Q: The target is a HAD hydrolase family protein from Fusobacterium, possibly a single domain of it.

Target sequence: MNKNFIVAIDFDGTITDEKNSRGYPFTGEVRKEAKEGIKKLKENGCKLILWTSRYDWAYKEALDICSEHNIEFDAYNRNLDKIKSSQKIYADFYIDDKSSIEEIDWEKIVNHILKLKYKKEKKYSK

Starting minibinder: MLEKAVERLIRDAESPDKVRRRMAYRIGFLLDIAGDPSLLRESYRRRGKKGIREALEEIAGQKFELTPEEERILDEIIDVMAKEL

Folding the sequences together gives this model.
């Protein structure tokens, strides 16, 4: 049964701009287009997972920054409820700057995701 | 080791003041990377409180560019560390 379209989203370099940061251990600024893209994904019914390699203190900082910018996820470094997987979080799409051949383009990625979501929904409505 | 400093960082991480929370996360992360206080202790022995900052910067691999508020918070934490080093 098709329940959700799940998007796993990295933090550093994906939500934040690490090119213009003060450098380690300071976090870069939240990208305006990331905030807008995340909002658009949520408005279109995607379920969102924050999937970051940060842990302990650095992880708490990432959560604090997300909260400051009103960026909320349905799950944090874990699968959505009732989904089981290996160590790899289950998602229909993964947004991560380290997976991109080009500079991350949030608007382009979001439009692509919504097209894939429509295709998935059409497949399961048959 | 550094129990009081870590207790202060935990309290600061729950502060309503954003800048204080963020400095706590950053300093806490640097202490985790260091793993033990030996660099901090040796630097403190040699150069006092200034040495503690220098050790933190060495762990980070850069000099810190801090706002006045960030400077005050770092100095407060360094004061706590110094009592334990």
């Amino acid at each position: 049964m098709n329940k959700n379209f799940i998007v796993a989203i990295d933090f550093d370099g994906t939500i934040t701009d690490e090119k213009n940061s003060r450098g380690y251990p300071f976090t870069g600024e939240v990208r305006k287009e990331a905030k807008e893209g995340i909002k658009k994904l949520k408005e279109n019914g995607c379920k969102l997972i924050l999937w970051t390699s940060r842990y302990d203190w650095a992880y708490k900082e990432a959560l604090d920054i997300c909260s400051e910018h009103n960026i909320e996820f349905d799950a944090y470094n874990r699968n959505l409820d009732k989904i089981k997987s290996s160590q790899k979080i289950y998602a229909d799409f993964y947004i991560d700057d380290k997976s991109s051949i080009e500079e991350i383009d949030w608007e382009k990625i979001v439009n692509h995701i919504l097209k894939l979501k429509y295709k998935k929904e059409k497949k399961y409505s048959k | 080791m550094l129990e009081k400093a870590v207790e202060r960082l935990i309290r600061d991480a729950e502060s309503p003041d954003k800048v204080r929370r963020r400095m706590a996360y950053r300093i806490g992360f640097l202490l985790d990377i260091a793993g033990d206080p030996s660099l901090l202790r040796e630097s403190y022995r040699r150069r006092g409180k200034k040495g503690i900052r220098e050790a933190l910067e060495e762990i980070a691999g850069q000099k810190f560019e801090l706002t006045p508020e960030e400077e005050r918070i770092l100095d407060e934490i360094i004061d706590v560390m110094a009592k334990e080093l």

Where do they meet?

A: The site combines a target helix, bearing Trp57, Ala58, Lys60, Glu61, Asp64, Ile65 and Glu68, with loop residues Arg22 to Phe26, Tyr55 and Asp56. The binder's second helix supplies most contacts, helped by its first helix and the stretch from Gln62 to Glu70. All structures and binding outcomes here are computed, not measured.

Q: Binder Tyr25 lies against target Trp57, Lys60, Glu61 and Asp64, hydrogen bonding to the last. Binder Glu65 bonds through its backbone to target Arg22. Does Y25K+E65L make the binder less sticky?

A: Yes, far less sticky, by prediction. No reliable pose emerges, and the two substitutions' effects cannot be separated.

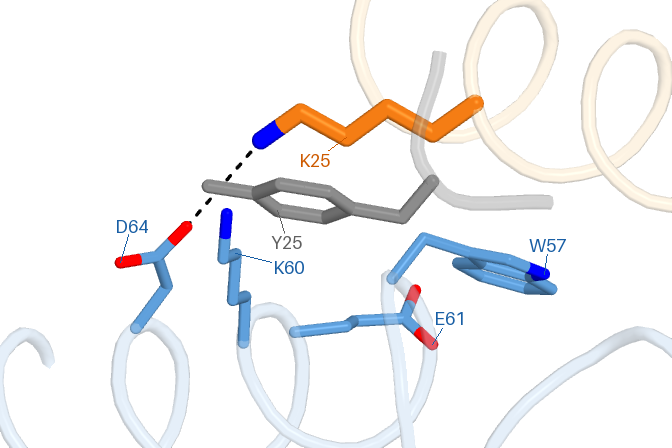
Y25K beside target Trp57, Lys60, Glu61 and Asp64, with the old side chain gray, the new one orange and target residues blue. The close-ups each come from a single predicted structure, whose polar contacts are dashed; the text follows the consensus of the predictions, so the two can differ.

Q: Binder Gln62 hydrogen bonds to the backbone of target Arg22, Gly23 and Tyr24. Is changing it along with Tyr25, in Y25D+Q62E, bad news for binding?

A: Yes, the prediction is very bad news, with no dependable pose. Acids may suit neither the target's acidic helix nor its loop carbonyls, but either substitution could be responsible.

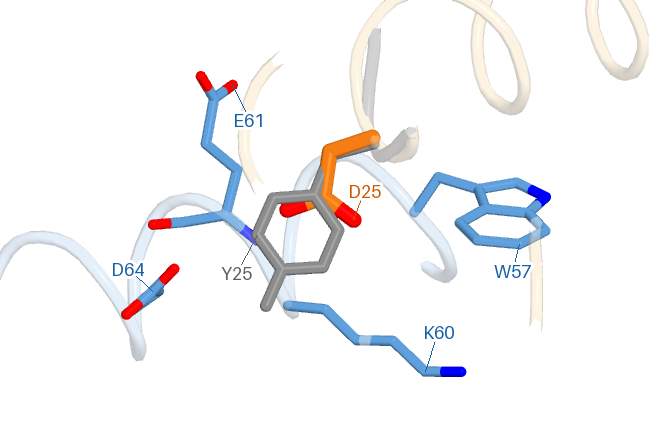
Y25D, overlaid on the earlier pose, with target Trp57, Lys60, Glu61 and Asp64.

Q: How does Y25N alone, replacing that ring on the target helix, alter recognition?

A: Predicted recognition worsens greatly. Asn25 still touches target Lys60 and Glu61 but loses Trp57 and Asp64. New contacts, from binder Glu14 to target Lys60 and binder Ala60 to target Tyr24, do not compensate. A small polar side chain probably leaves Trp57 poorly covered.

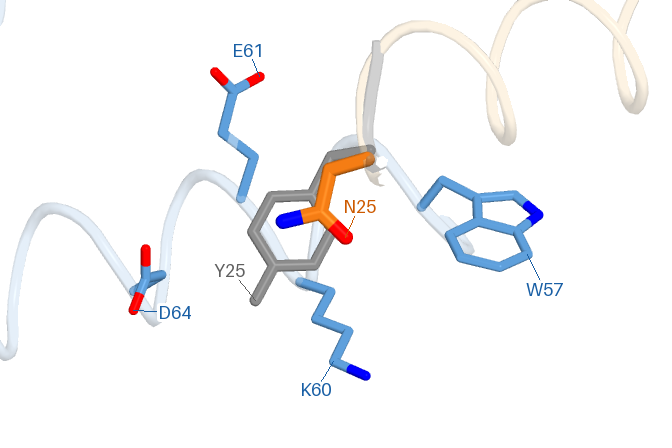
Y25N with target Trp57, Lys60, Glu61 and Asp64.

Q: Binder Arg21 rests against target Asp64 and forms a salt bridge with it. Rate R21M as a modification.

A: Most likely very harmful: the model cannot place this design with confidence. Methionine is long but uncharged, so the salt bridge probably matters.

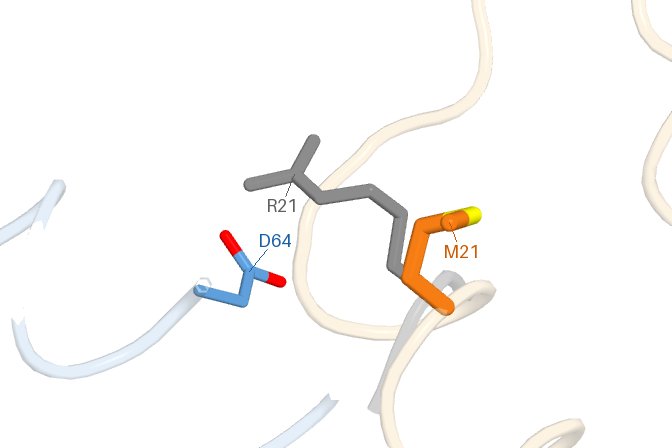
R21M, overlaid on the earlier pose, with target Asp64.

Q: Binder Gln62 also nestles against target Gly23 while bonding to that loop's backbone. Would Q62K beat the running best?

A: Probably not; it is predicted to fall short. Lys62 bonds only to the backbone of target Arg22, though binder Phe64 gains target Pro25. An amide both donates and accepts hydrogen bonds, whereas lysine only donates, which may suit this loop less.

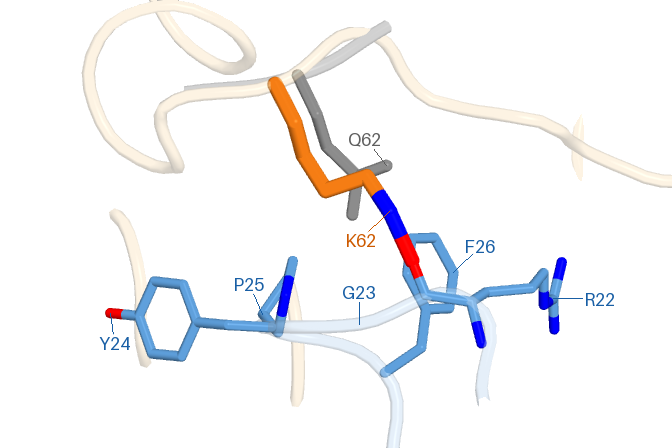
Q62K with target Arg22 through Phe26.

Q: Tell me whether Y25E, at the binder tyrosine spanning target Trp57 to Asp64, affects binding.

A: It seems to: predicted binding weakens sharply, and no trustworthy pose appears. Glutamate would put negative charge near target Glu61 and Asp64 while offering Trp57 little hydrophobic surface.

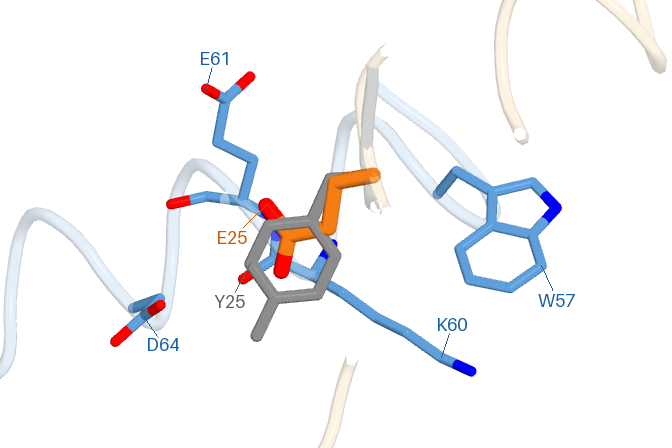
Y25E, overlaid on the earlier pose, with target Trp57, Lys60, Glu61 and Asp64.

Q: Binder Glu65 holds target Arg22 through a backbone hydrogen bond. Does E65Q make the binder less sticky?

A: No, it is predicted to become stickier, and this design is now the running best. Gln65 makes the same backbone bond, so the contacts do not explain the gain.

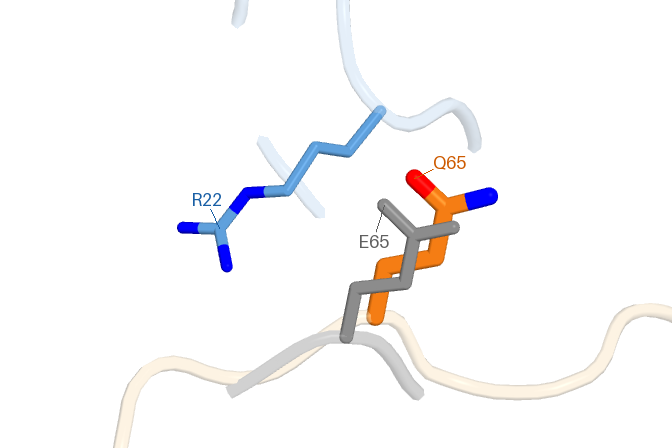
E65Q with target Arg22.

Q: Binder Ile10, in the first helix, leans on target Trp57. Is I10L bad news?

A: Neither good nor bad, by prediction, so Ile10 stays. Leucine keeps the contact, suggesting that either hydrophobic shape serves.

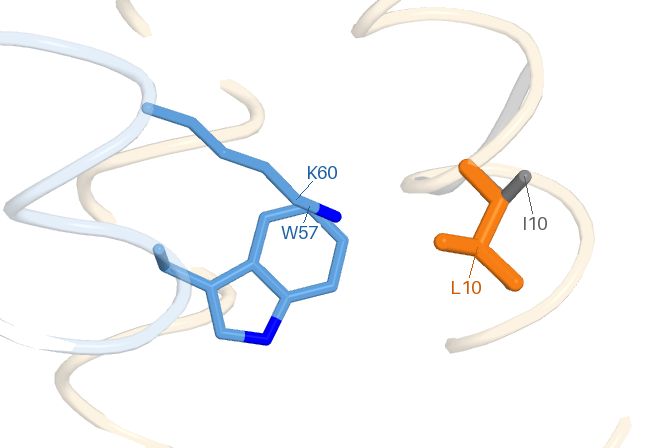
I10L with target Trp57 and Lys60.

Q: Binder Leu9 also sits against target Trp57. How does L9N alter recognition?

A: Modelled recognition worsens. Asn9 only grazes the ring. Binder Ala13 gains contact with it, and binder Arg22 and Gln62 add contacts elsewhere, but these apparently cannot replace leucine's nonpolar cover.

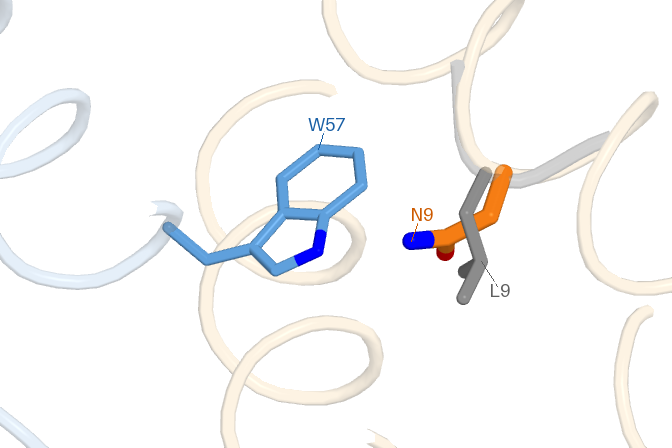
L9N with target Trp57.

Q: In the running best, binder Leu30 touches target Tyr24 and Pro25. Rate L30I.

A: Harmful, most likely. In the model, Ile30 keeps Pro25 but loses Tyr24. Binder Phe29 loses target Tyr55, while binder Phe64 gains Pro25. Isoleucine branches nearer the backbone and may fit this loop less well.

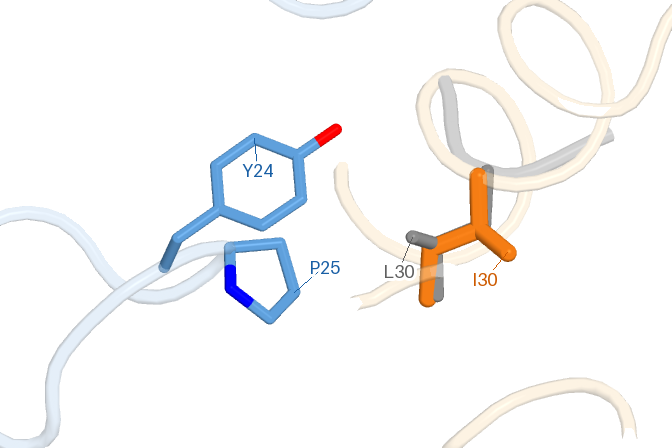
L30I with target Tyr24 and Pro25.

Q: Binder Arg21 pairs with target Asp64, and binder Gln65's backbone bonds to target Arg22. Would R21K+Q65E beat the running best?

A: Probably not; it is predicted to fall far short. Both interactions survive, so the contacts leave this unexplained. Q65E undoes an earlier gain, so lysine cannot take all the blame.

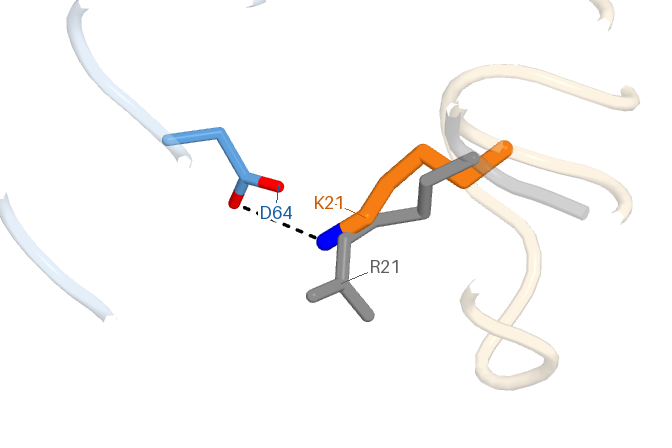
R21K with target Asp64.

Q: Tell me whether Q62L, removing the binder amide that bonds to the backbone of target Arg22 to Tyr24, affects binding.

A: It seems to: computed binding weakens. Leu62 rests on target Gly23 and Tyr24 without those hydrogen bonds. Exposed backbone probably favors a polar partner.

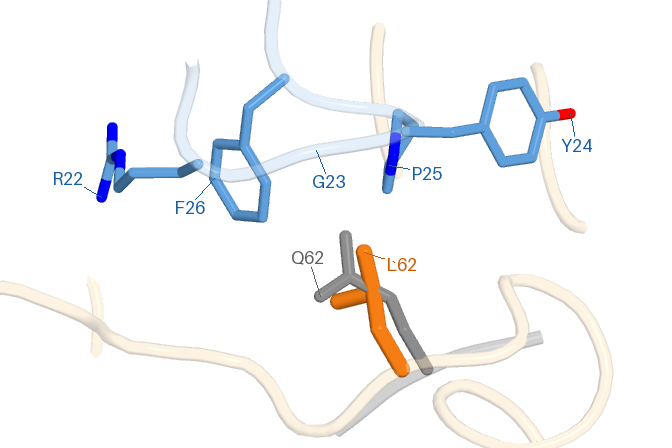
Q62L with target Arg22 through Phe26.

Q: Binder Ile10 touches target Trp57, and binder Glu70 forms a salt bridge with target Arg22. Does I10L+E70M make the binder less sticky?

A: Yes, the prediction is far less sticky. Leu10 keeps Trp57, but Met70 finds no lasting partner. Binder Gln62 also loses its bond to target Gly23, and binder Phe64 loses target Phe26. Since I10L alone is about neutral, the missing salt bridge is the likely cause.

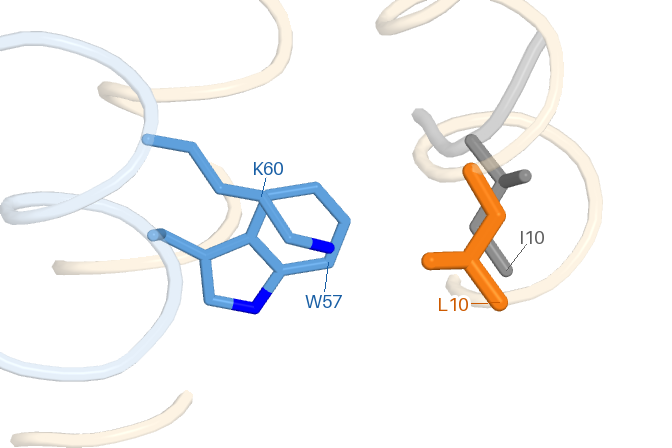
I10L with target Trp57 and Lys60.

Q: Binder Ala13 only brushes target Trp57. Is A13F bad news?

A: Yes, very bad news in the prediction. Phe13 reaches Trp57, and binder Gln62 gains target Gly23, but binder Ile10 loses its contact with Trp57. The bulky ring seems to crowd an occupied spot.

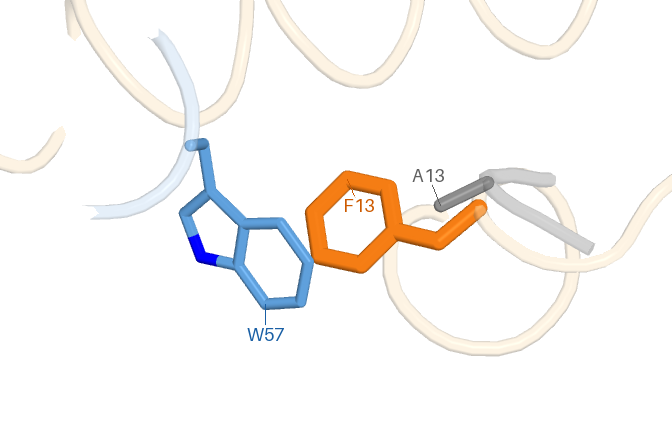
A13F with target Trp57.

Q: Binder Leu66 lies against target Phe26. How does L66A alter recognition?

A: Predicted recognition improves, and L66A joins E65Q in the running best. Ala66 hardly reaches target Arg22 or Phe26. Binder Phe29 trades target Tyr24 for Trp57, binder Arg22 bonds to target Asp64's backbone, and binder Gln62 gains target Gly23, while binder Leu30 loses target Pro25. Less bulk may let the interface settle differently.

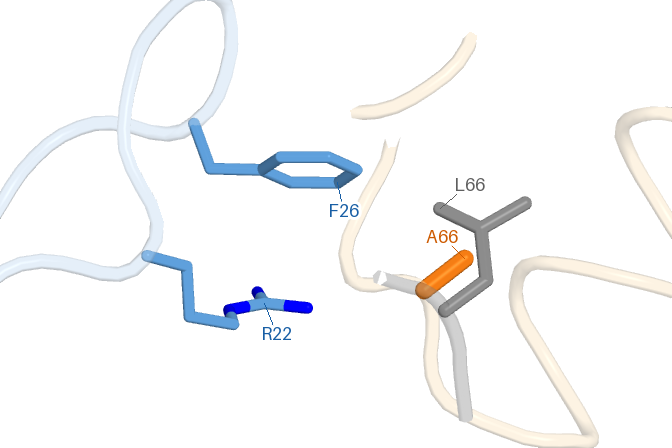
L66A with target Arg22 and Phe26.

Q: The binder's Arg22 touches target Glu61, Asp64 and Ile65, bonds to Asp64's backbone, and forms salt bridges with Asp64 and Glu68. Rate R22K.

A: Most likely harmful. Modelled Lys22 keeps only the Glu68 bridge, though binder Tyr25 regains its hydrogen bond to target Asp64. Arginine's broad guanidinium group can probably span partners that lysine cannot.

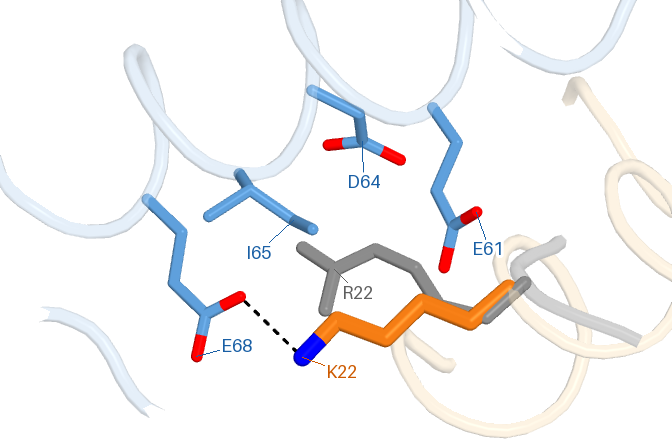
R22K with target Glu61, Asp64, Ile65 and Glu68.

Q: Binder Tyr25 covers target Trp57, Lys60, Glu61 and Asp64. Binder Gln62 now touches target Gly23 and Tyr24, bonding to Tyr24's backbone. Would Y25L+Q62N beat the running best?

A: Most likely, yes, and both substitutions carry forward. In the model, Leu25 keeps Trp57, Lys60 and Glu61, while Asn62 bonds to the backbone of target Arg22 and Tyr24. Binder Arg21 gains packing against target Asp64, and binder Met23 against target Phe26. Leucine plausibly preserves hydrophobic cover and asparagine the amide chemistry, but neither can be credited alone.

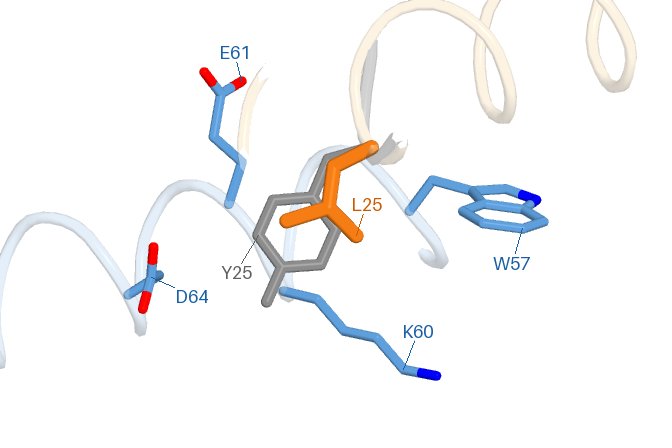
Y25L with target Trp57, Lys60, Glu61 and Asp64.

Q: Which design is best overall?

A: The one carrying Y25L+Q62N+E65Q+L66A. It is predicted to bind far better than the start, with a confidently modelled interface.

Final sequence: MLEKAVERLIRDAESPDKVRRRMALRIGFLLDIAGDPSLLRESYRRRGKKGIREALEEIAGNKFQATPEEERILDEIIDVMAKEL

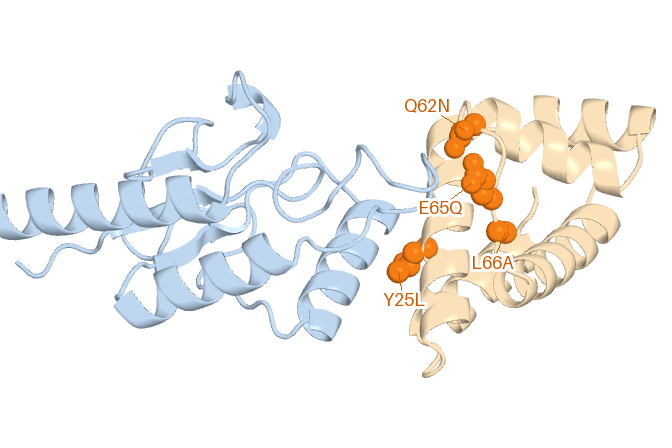
The final complex, with the target pale blue, the binder pale orange and side chains that differ from the start as orange spheres.

Q: What does this target want from a binder?

A: The predictions favor hydrophobic cover for target Trp57, from binder Leu9, isoleucine or leucine at 10, leucine or tyrosine at 25, and Phe29, with position 13 kept small. They favor arginines at binder 21 and 22, facing target Asp64 and Glu68.

At the target's loop, they favor binder Leu30 against Tyr24, an amide at binder 62 for the exposed backbone, and binder Glu70 paired with target Arg22. Nearby, glutamine is preferred to glutamate at binder 65, and alanine to leucine at 66.

They disfavor charged or small polar residues at binder 25, asparagine at 9, a bulky ring at 13, lysine or leucine at 62, and removing the charge at 21 or, probably, 70. Even conservative substitutions such as R22K and L30I reduce predicted binding, so shape appears to matter alongside charge and hydrophobicity.